The target is aminoglycoside N(6')-acetyltransferase type 1, a bacterial enzyme that inactivates aminoglycoside antibiotics by acetylating them.

Target sequence: MSIVKADASNLKEWVQLSAKLFTDESFDELYKAYADFLITQKEIGFLYRRNNRSVAFINVSIRHDYVNGTDTSPVVFIEALYVLPQYRQQGIARELLSQAEQFAKESGVAQLASDCLLQNTNSELFHKSCGFEEKERVICFVKNVNRGFGLSESDE

The starting design is a 66-residue minibinder: MTPEKRARLAELEAQQKAVSEELRSLFAYAKDKESAEYKQRVAYLKVANLRINYGIYKVQGRLEKF

Predicted complex (target, then binder):
Amino acid sequence: MSIVKADASNLKEWVQLSAKLFTDESFDELYKAYADFLITQKEIGFLYRRNNRSVAFINVSIRHDYVNGTDTSPVVFIEALYVLPQYRQQGIARELLSQAEQFAKESGVAQLASDCLLQNTNSELFHKSCGFEEKERVICFVKNVNRGFGLSESDE
Amino acid sequence: MTPEKRARLAELEAQQKAVSEELRSLFAYAKDKESAEYKQRVAYLKVANLRINYGIYKVQGRLEKF
């Protein structure tokens, strides 16, 4: 099969891929967190393999607390999805999403949920192309109120 | 993760749980779901949940996930 579940035998590959997406954490910090996922199952990883190496992954969780836009509980939530640049636009992300849908079915869960930053147009379009419905947005507004030239009104 | 970030994450997770519990209580037990009071409280809590989730992602360094 092209997709395998993350486990102790492929933990390093899972972390190596995740480190390309989550750049604020060191490799060692990610490795510890991901090793803990294998024990707690807070996040479940699936790795897409090509030619004996992992080239993409998806992380999913079962969320019991409220998730915006949903009307069932719990739901399966997409925590991360990443494809190595040279493997993009080959349907790999769709295959990983289908694996997440299968995981939801096997878990007895009716809804698959996700989110993305407002400016992430590629993620928005990908989700919609895969049959997700957009439910909620939050738009934040700011008006600067001048207090005079040279004052540091942005502090605190 | 530093102890400071761990404490902040725990605080945000507790807030998320409290918001989730109140929303579920409103969905299950509110007598008049067409009232302005119900609609305003639900809308407020849904926005609070989004803000709390953003805070959690920020502490975790997971704002970019696709």

The site has two main parts. The binder's two helices meet a target loop running from H64 to N68, while its C-terminal tail reaches the target's I78 to L81 strand and nearby D115. Every structure and outcome here is a computed prediction, untested by experiment.

## Round 1: position 20

Would you rate S20->A as positive, negative or null for affinity? Negative, the prediction says. The binder's S20 touches target D65 and Y66 and hydrogen-bonds to the Y66 backbone. Alanine has no hydroxyl and keeps only the D65 contact, which probably explains the decline.

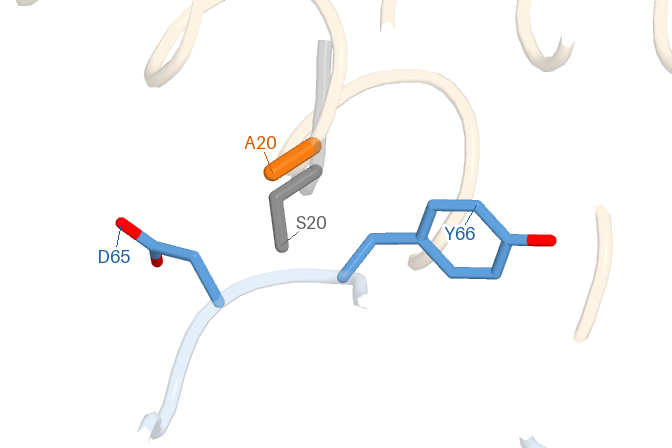
S20->A beside target D65 and Y66, with the old side chain gray, the new one orange and target residues blue. Only one of the repeated predictions is pictured each time, with dashes for its possible hydrogen bonds; the text counts only contacts that most of the models share.

## Round 2: positions 24 and 65

Suppose R24->I/K65->W enters the binder: what happens to binding? It is predicted to weaken greatly, with no reliable placement on the target. Isoleucine cannot make R24's hydrogen bonds to target H64 and S73, and tryptophan lacks the charge that pairs K65 with target D115. Either swap could be responsible.

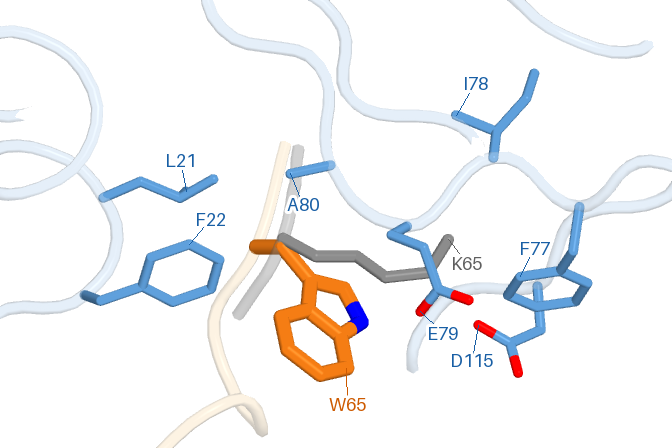
K65->W near target F22, I78, E79 and D115.

## Round 3: position 20

How is binding affected by S20->E? Very negatively, as modelled. Glutamate still touches target D65 and Y66, but gives up serine's backbone hydrogen bond and puts a negative charge beside D65. Repulsion plausibly compounds the lost bond, and the binder's R24 and N49 lose hydrogen bonds too.

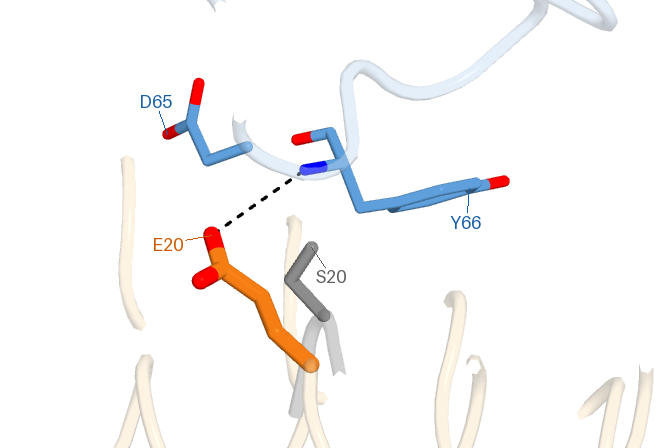
S20->E beside target D65 and Y66.

## Round 4: positions 13, 17 and 50

True or false: E13->K/K17->A/L50->K strengthens binding? False; predicted binding is far weaker, and the complex's arrangement becomes uncertain. On the binder's first helix, E13 and K17 only graze the target, whereas L50 on the second rests against target N68 and V138. A charge beside that valine may be unwelcome, though the swaps are not separated.

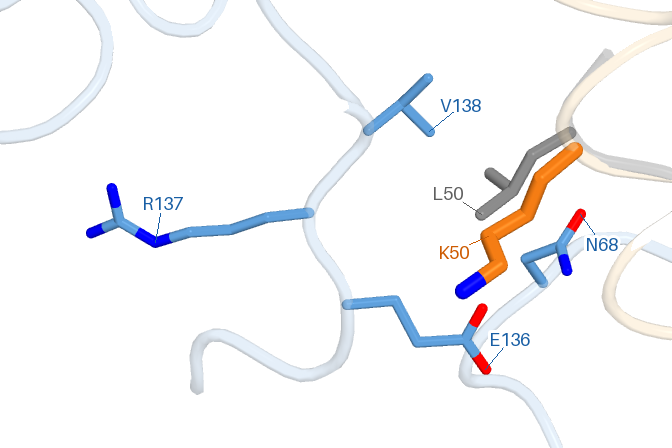
L50->K near target N68, E136 and V138.

## Round 5: positions 49, 57 and 60

With N49->D/Y57->R/Q60->R, would the complex be more or less stable? Less stable, by prediction. Aspartate loses N49's hydrogen bonds to target Y66 and N68. R57 replaces tyrosine's hydrogen bonds to target R63 and D115 with a D115 salt bridge, close to R63's like charge. R60, at a previously marginal position, pairs with target E43. The new salt bridges apparently cannot offset the costs.

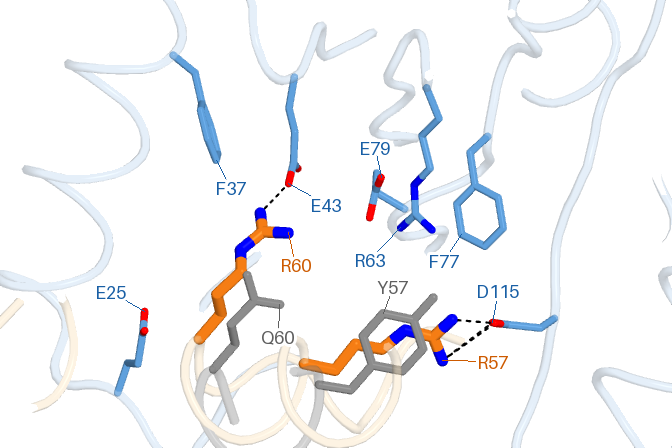
Y57->R/Q60->R near target E43, R63 and D115.

## Round 6: positions 17, 24 and 49

Is K17->E/R24->F/N49->L an upgrade? No, a predicted downgrade. E17 loses lysine's faint contact with target D65. F24 trades arginine's hydrogen bonds for a ring lying against target D65, Y66 and S73. L49 still touches target Y66, but cannot make asparagine's hydrogen bonds to the loop.

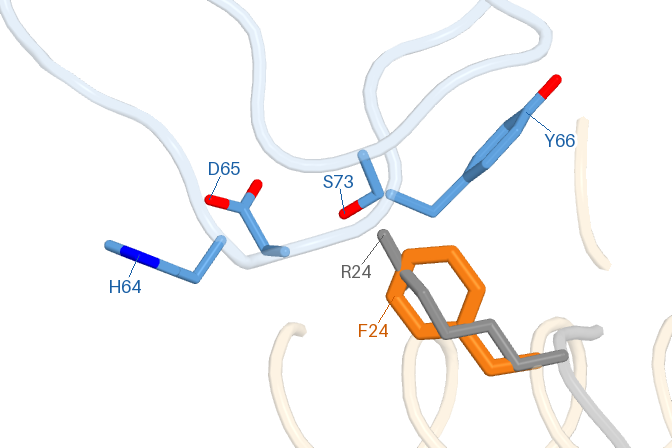
R24->F beside target H64, D65, Y66 and S73.

## Round 7: position 24

Is R24->F alone positive, negative or null for affinity? Positive, in the prediction, and it becomes the running best. The ring again covers target D65, Y66 and S73, and the binder's Q16 now touches D65. A broad, flat surface seems to suit this spot better than arginine's hydrogen bonds. The previous round's decline therefore points to K17->E, N49->L or both.

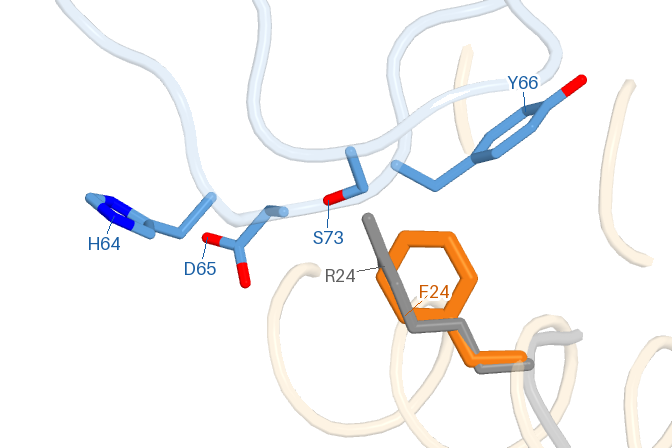
R24->F against target H64, D65, Y66 and S73.

## Round 8: positions 23, 62 and 66

Suppose the running best takes L23->F/R62->Y/F66->S: what follows? Binding is expected to weaken sharply, and no dependable pose emerges. Phenylalanine adds bulk where L23 meets target Y66, and tyrosine removes R62's salt bridge with target E43. Serine is too small to replace the binder's F66 against target L81, S123, F126 and H127. Any of these could contribute.

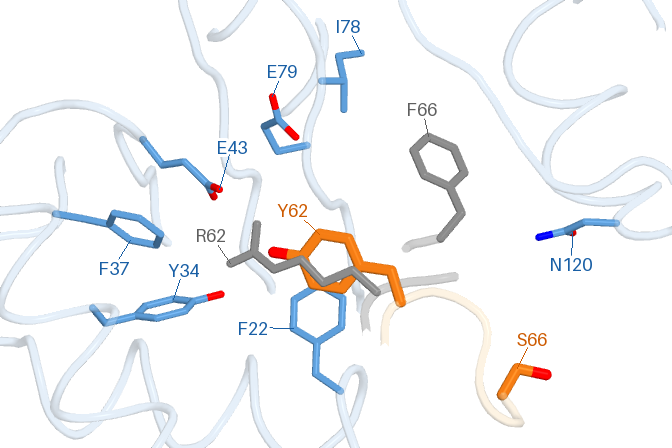
F66->S/R62->Y, laid onto the earlier design's pose, near target F22, E43, I78 and N120.

## Round 9: positions 24 and 62

How does F24->L/R62->E affect binding? The predicted effect is strongly negative, leaving the binder's placement unsettled. Leucine removes the ring covering target D65, Y66 and S73. Glutamate reverses the tail charge that pairs with target E43, so it could repel its former partner.

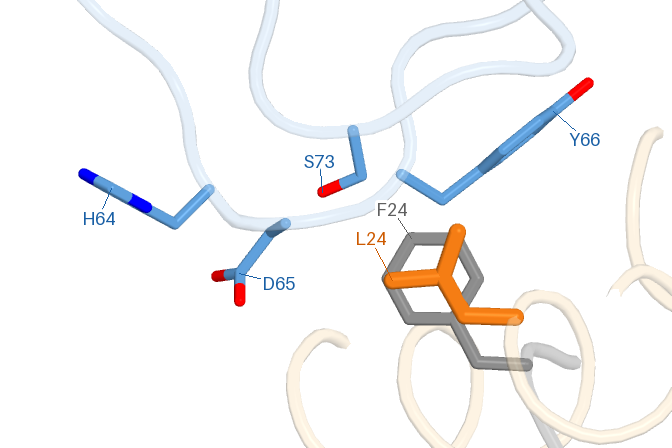
F24->L near target H64, D65, Y66 and S73.

## Round 10: positions 27 and 66

True or false: F27->W/F66->P tightens binding? False; modelled binding gets weaker. W27 touches target Y66 just as phenylalanine does. Proline, however, leaves the target's L81 and H127 patch for L21 and Y82, and the neighboring binder K65 loses its backbone hydrogen bond with target L81. A disturbed tail is the likelier explanation, though tryptophan is not cleared.

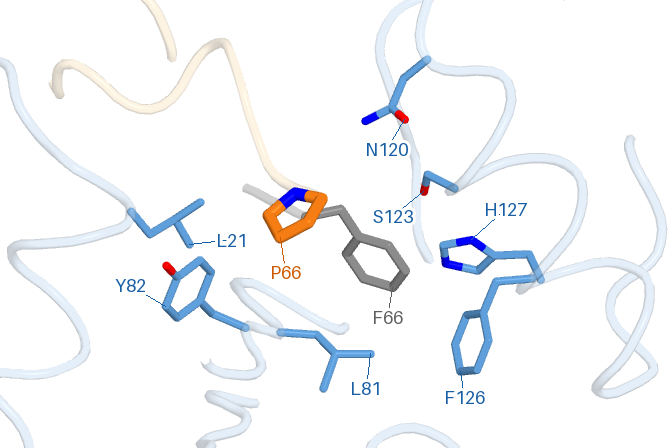
F66->P among target L21, L81, Y82 and H127.

## Round 11: positions 16, 50 and 64

Would Q16->R/L50->I/E64->N make the complex more or less stable? More stable, as computed, and all three swaps join the running best. R16 turns a simple contact with target D65 into a salt bridge, despite target R63 nearby. I50 keeps leucine's contacts with target N68 and V138, while N64 remains peripheral.

Elsewhere, the binder's K46 pairs with target E136, and its Y54 meets target L117. Better charge matching may help, but no single swap can take the credit.

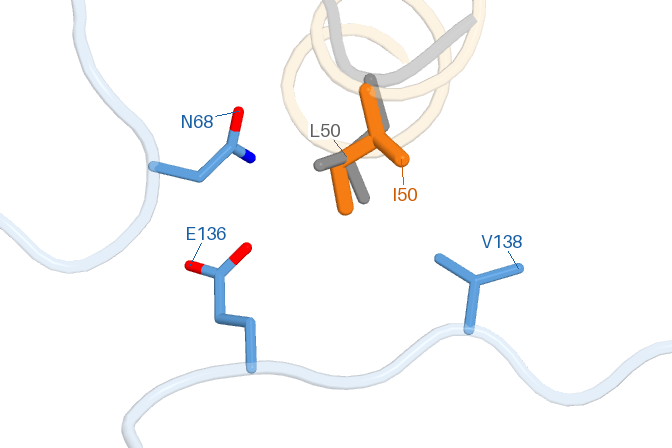
L50->I beside target N68, E136 and V138.

## Round 12: position 65

Is K65->R an upgrade? No, more of a sidegrade in predicted binding, so it is not kept. Arginine preserves the salt bridge with target D115 and the backbone pairing with L81, and adds contact with F22. It drops hydrogen bonds to the target's I78 and D115 backbones, and the binder's Y57 loses hold of D115. Gains and losses seem to cancel.

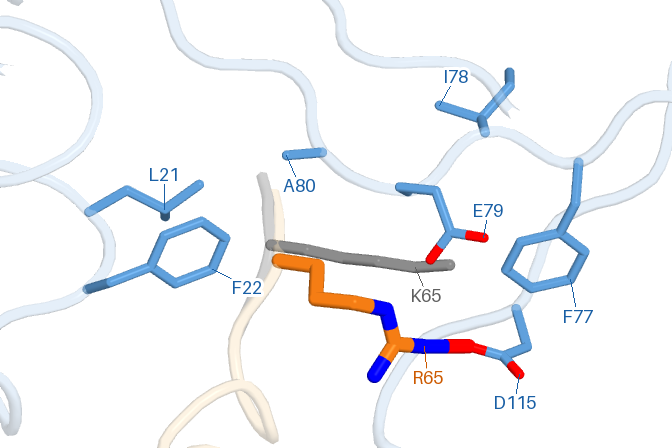
K65->R near target F22, I78, E79 and D115.

## Round 13: position 20

Where does S20->I fall for affinity: positive, negative or null? Strongly negative, by prediction. Isoleucine touches target D65 and Y66 but cannot hydrogen-bond to the Y66 backbone, and the binder's K46 loses its salt bridge. Alanine, glutamate and isoleucine all forfeit serine's bond, and the larger two fare worse, suggesting that size matters as well.

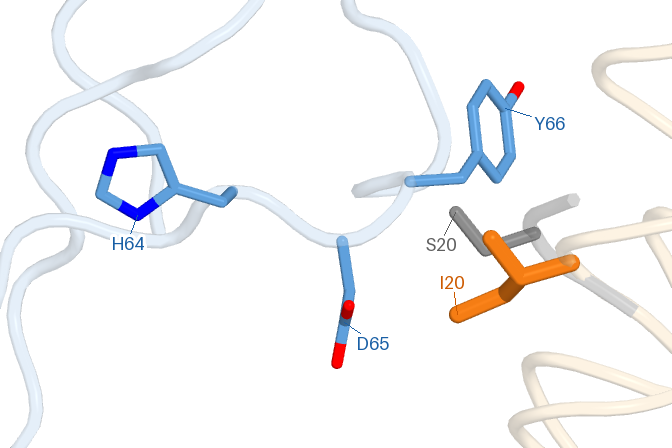
S20->I beside target H64, D65 and Y66.

## Round 14: positions 20, 27 and 49

Suppose S20->L/F27->V/N49->V is introduced: how does binding respond? It is predicted to fall steeply, without a trustworthy bound structure. All three original residues touch target Y66. The swaps remove both side chains that hydrogen-bond to its backbone and shrink a third, plausibly dismantling the grip on this loop.

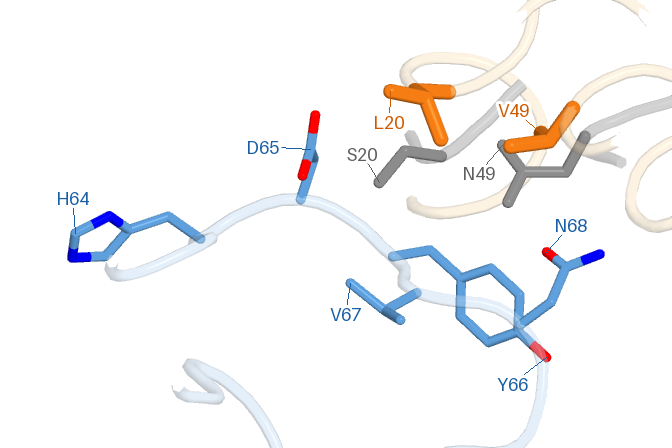
S20->L/N49->V near target D65, Y66, V67 and N68.

## Round 15: positions 57 and 65

How is binding affected by Y57->R/K65->R? Positively, in the model, and the pair enters the running best. R57 replaces tyrosine's hydrogen bonds with a salt bridge to target D115, so both arginines now engage that acid. R65 also touches target F77 and hydrogen-bonds to the backbones of I78, E79 and D115. The binder's N53 gains a hydrogen bond to target R63, and its R62 pairs with target E25.

K65->R alone changes little, so the gain seems to need R57. Whether R57 would suffice is unknown, since its other appearance, in round 5, comes with different swaps.

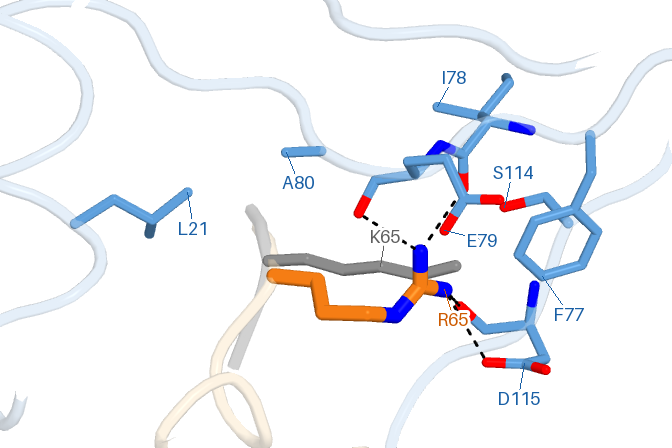
K65->R near target F77, I78, E79 and D115.

## Round 16: position 46

True or false: K46->R strengthens binding? False; predicted binding is essentially unchanged, and lysine stays. Both residues touch target Y66, bond to N68 through their backbone and form a salt bridge with E136. Arginine's extra hydrogen bond to Y66 brings no evident benefit, so either long, positive side chain seems to serve.

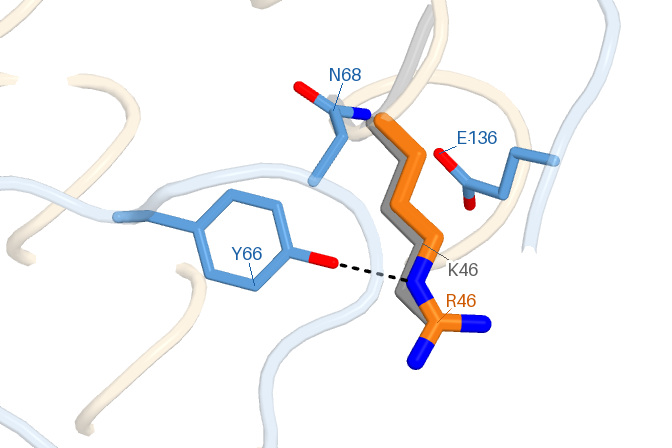
K46->R beside target Y66, N68 and E136.

## Round 17: positions 24 and 46

Is the complex more or less stable with F24->M/K46->M? Less stable, according to the prediction. M24 keeps target D65 and Y66 but loses the ring's contact with S73. M46 keeps lysine's contacts with the target loop but cannot form the E136 salt bridge. Either loss might explain the result.

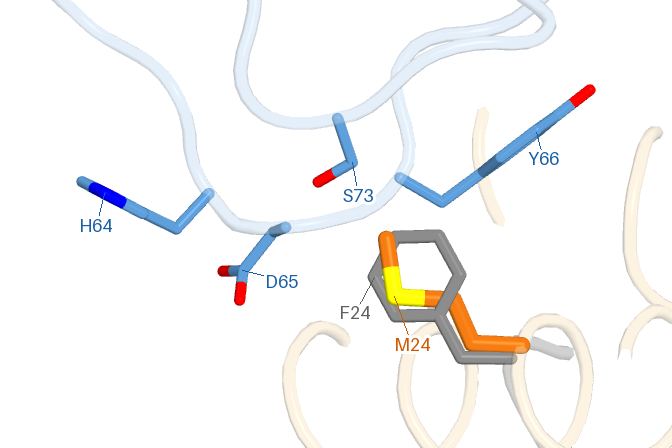
F24->M near target H64, D65, Y66 and S73.

## Round 18: positions 16, 57 and 65

Is R16->Q/R57->Y/R65->Y an upgrade? No, a large predicted downgrade. Q16 hydrogen-bonds to target D65, with which R16 by now has no salt bridge. Both tyrosines hydrogen-bond to target D115, but neither offers it a positive charge, and Y65 loses the backbone pairing with target L81. Neutral hydrogen bonds appear to be poor substitutes around this acid.

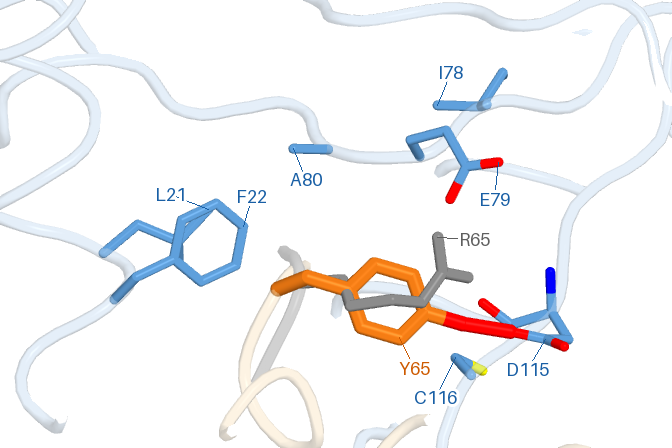
R65->Y near target F22, E79, A80 and D115.

## Round 19: positions 62 and 66

How would you rate R62->K/F66->M for affinity: positive, negative or null? Null, as computed, so neither swap is kept. K62 retains arginine's contact with target F22 and salt bridge with E43, though not the one with E25. M66 still meets target I78, L81 and H127, losing S123. Preserving charge at one position and hydrophobic bulk at the other seems sufficient.

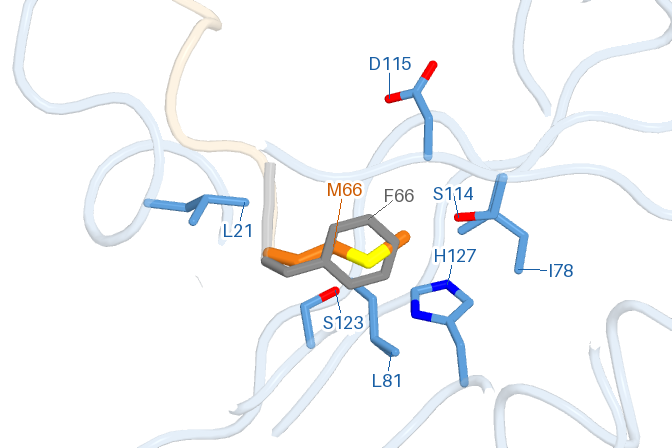
F66->M among target I78, L81, S123 and H127.

## What the predictions favor

The best design overall comes from round 15 and carries Q16->R/R24->F/L50->I/Y57->R/E64->N/K65->R. Its interface is modelled with confidence, and its predicted binding is far better than the starting design's.

Final sequence: MTPEKRARLAELEAQRKAVSEELFSLFAYAKDKESAEYKQRVAYLKVANIRINYGIRKVQGRLNRF

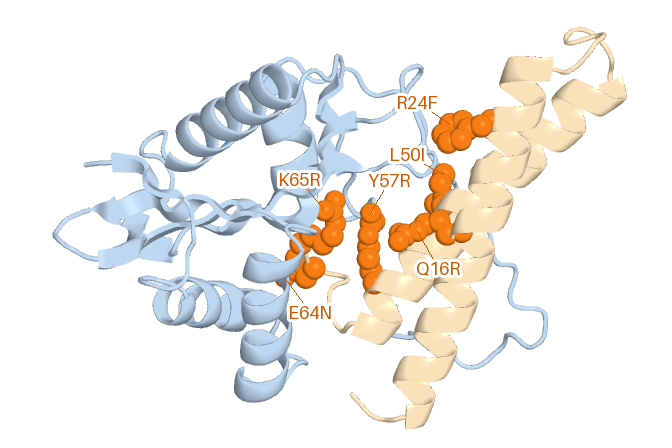
The whole final complex, with the target pale blue, the binder pale orange and side chains that differ from the start as orange spheres.

Around target Y66, the predictions favor a close-fitting cradle: serine at binder position 20 to hydrogen-bond to the backbone, phenylalanine at 24, and hydrophobic neighbors at 23 and 27. They also favor N49 for its bonds to the target loop, and leucine or isoleucine at 50 against target V138, although that evidence comes from combined swaps.

At the target's acids, they favor positive charge: arginines at binder positions 57 and 65 for D115, and lysine or arginine at 46 for E136 and at 62 for E43. The binder's last residue does best as phenylalanine or methionine against target I78, L81 and H127.

The clearest thing to avoid is replacing the binder's S20, especially with something bulky or acidic. Designs also fare worse in the predictions when their swaps include removing the positive charge at 46, 62 or 65, losing the hydrogen bonds at 49, or putting serine or proline at 66.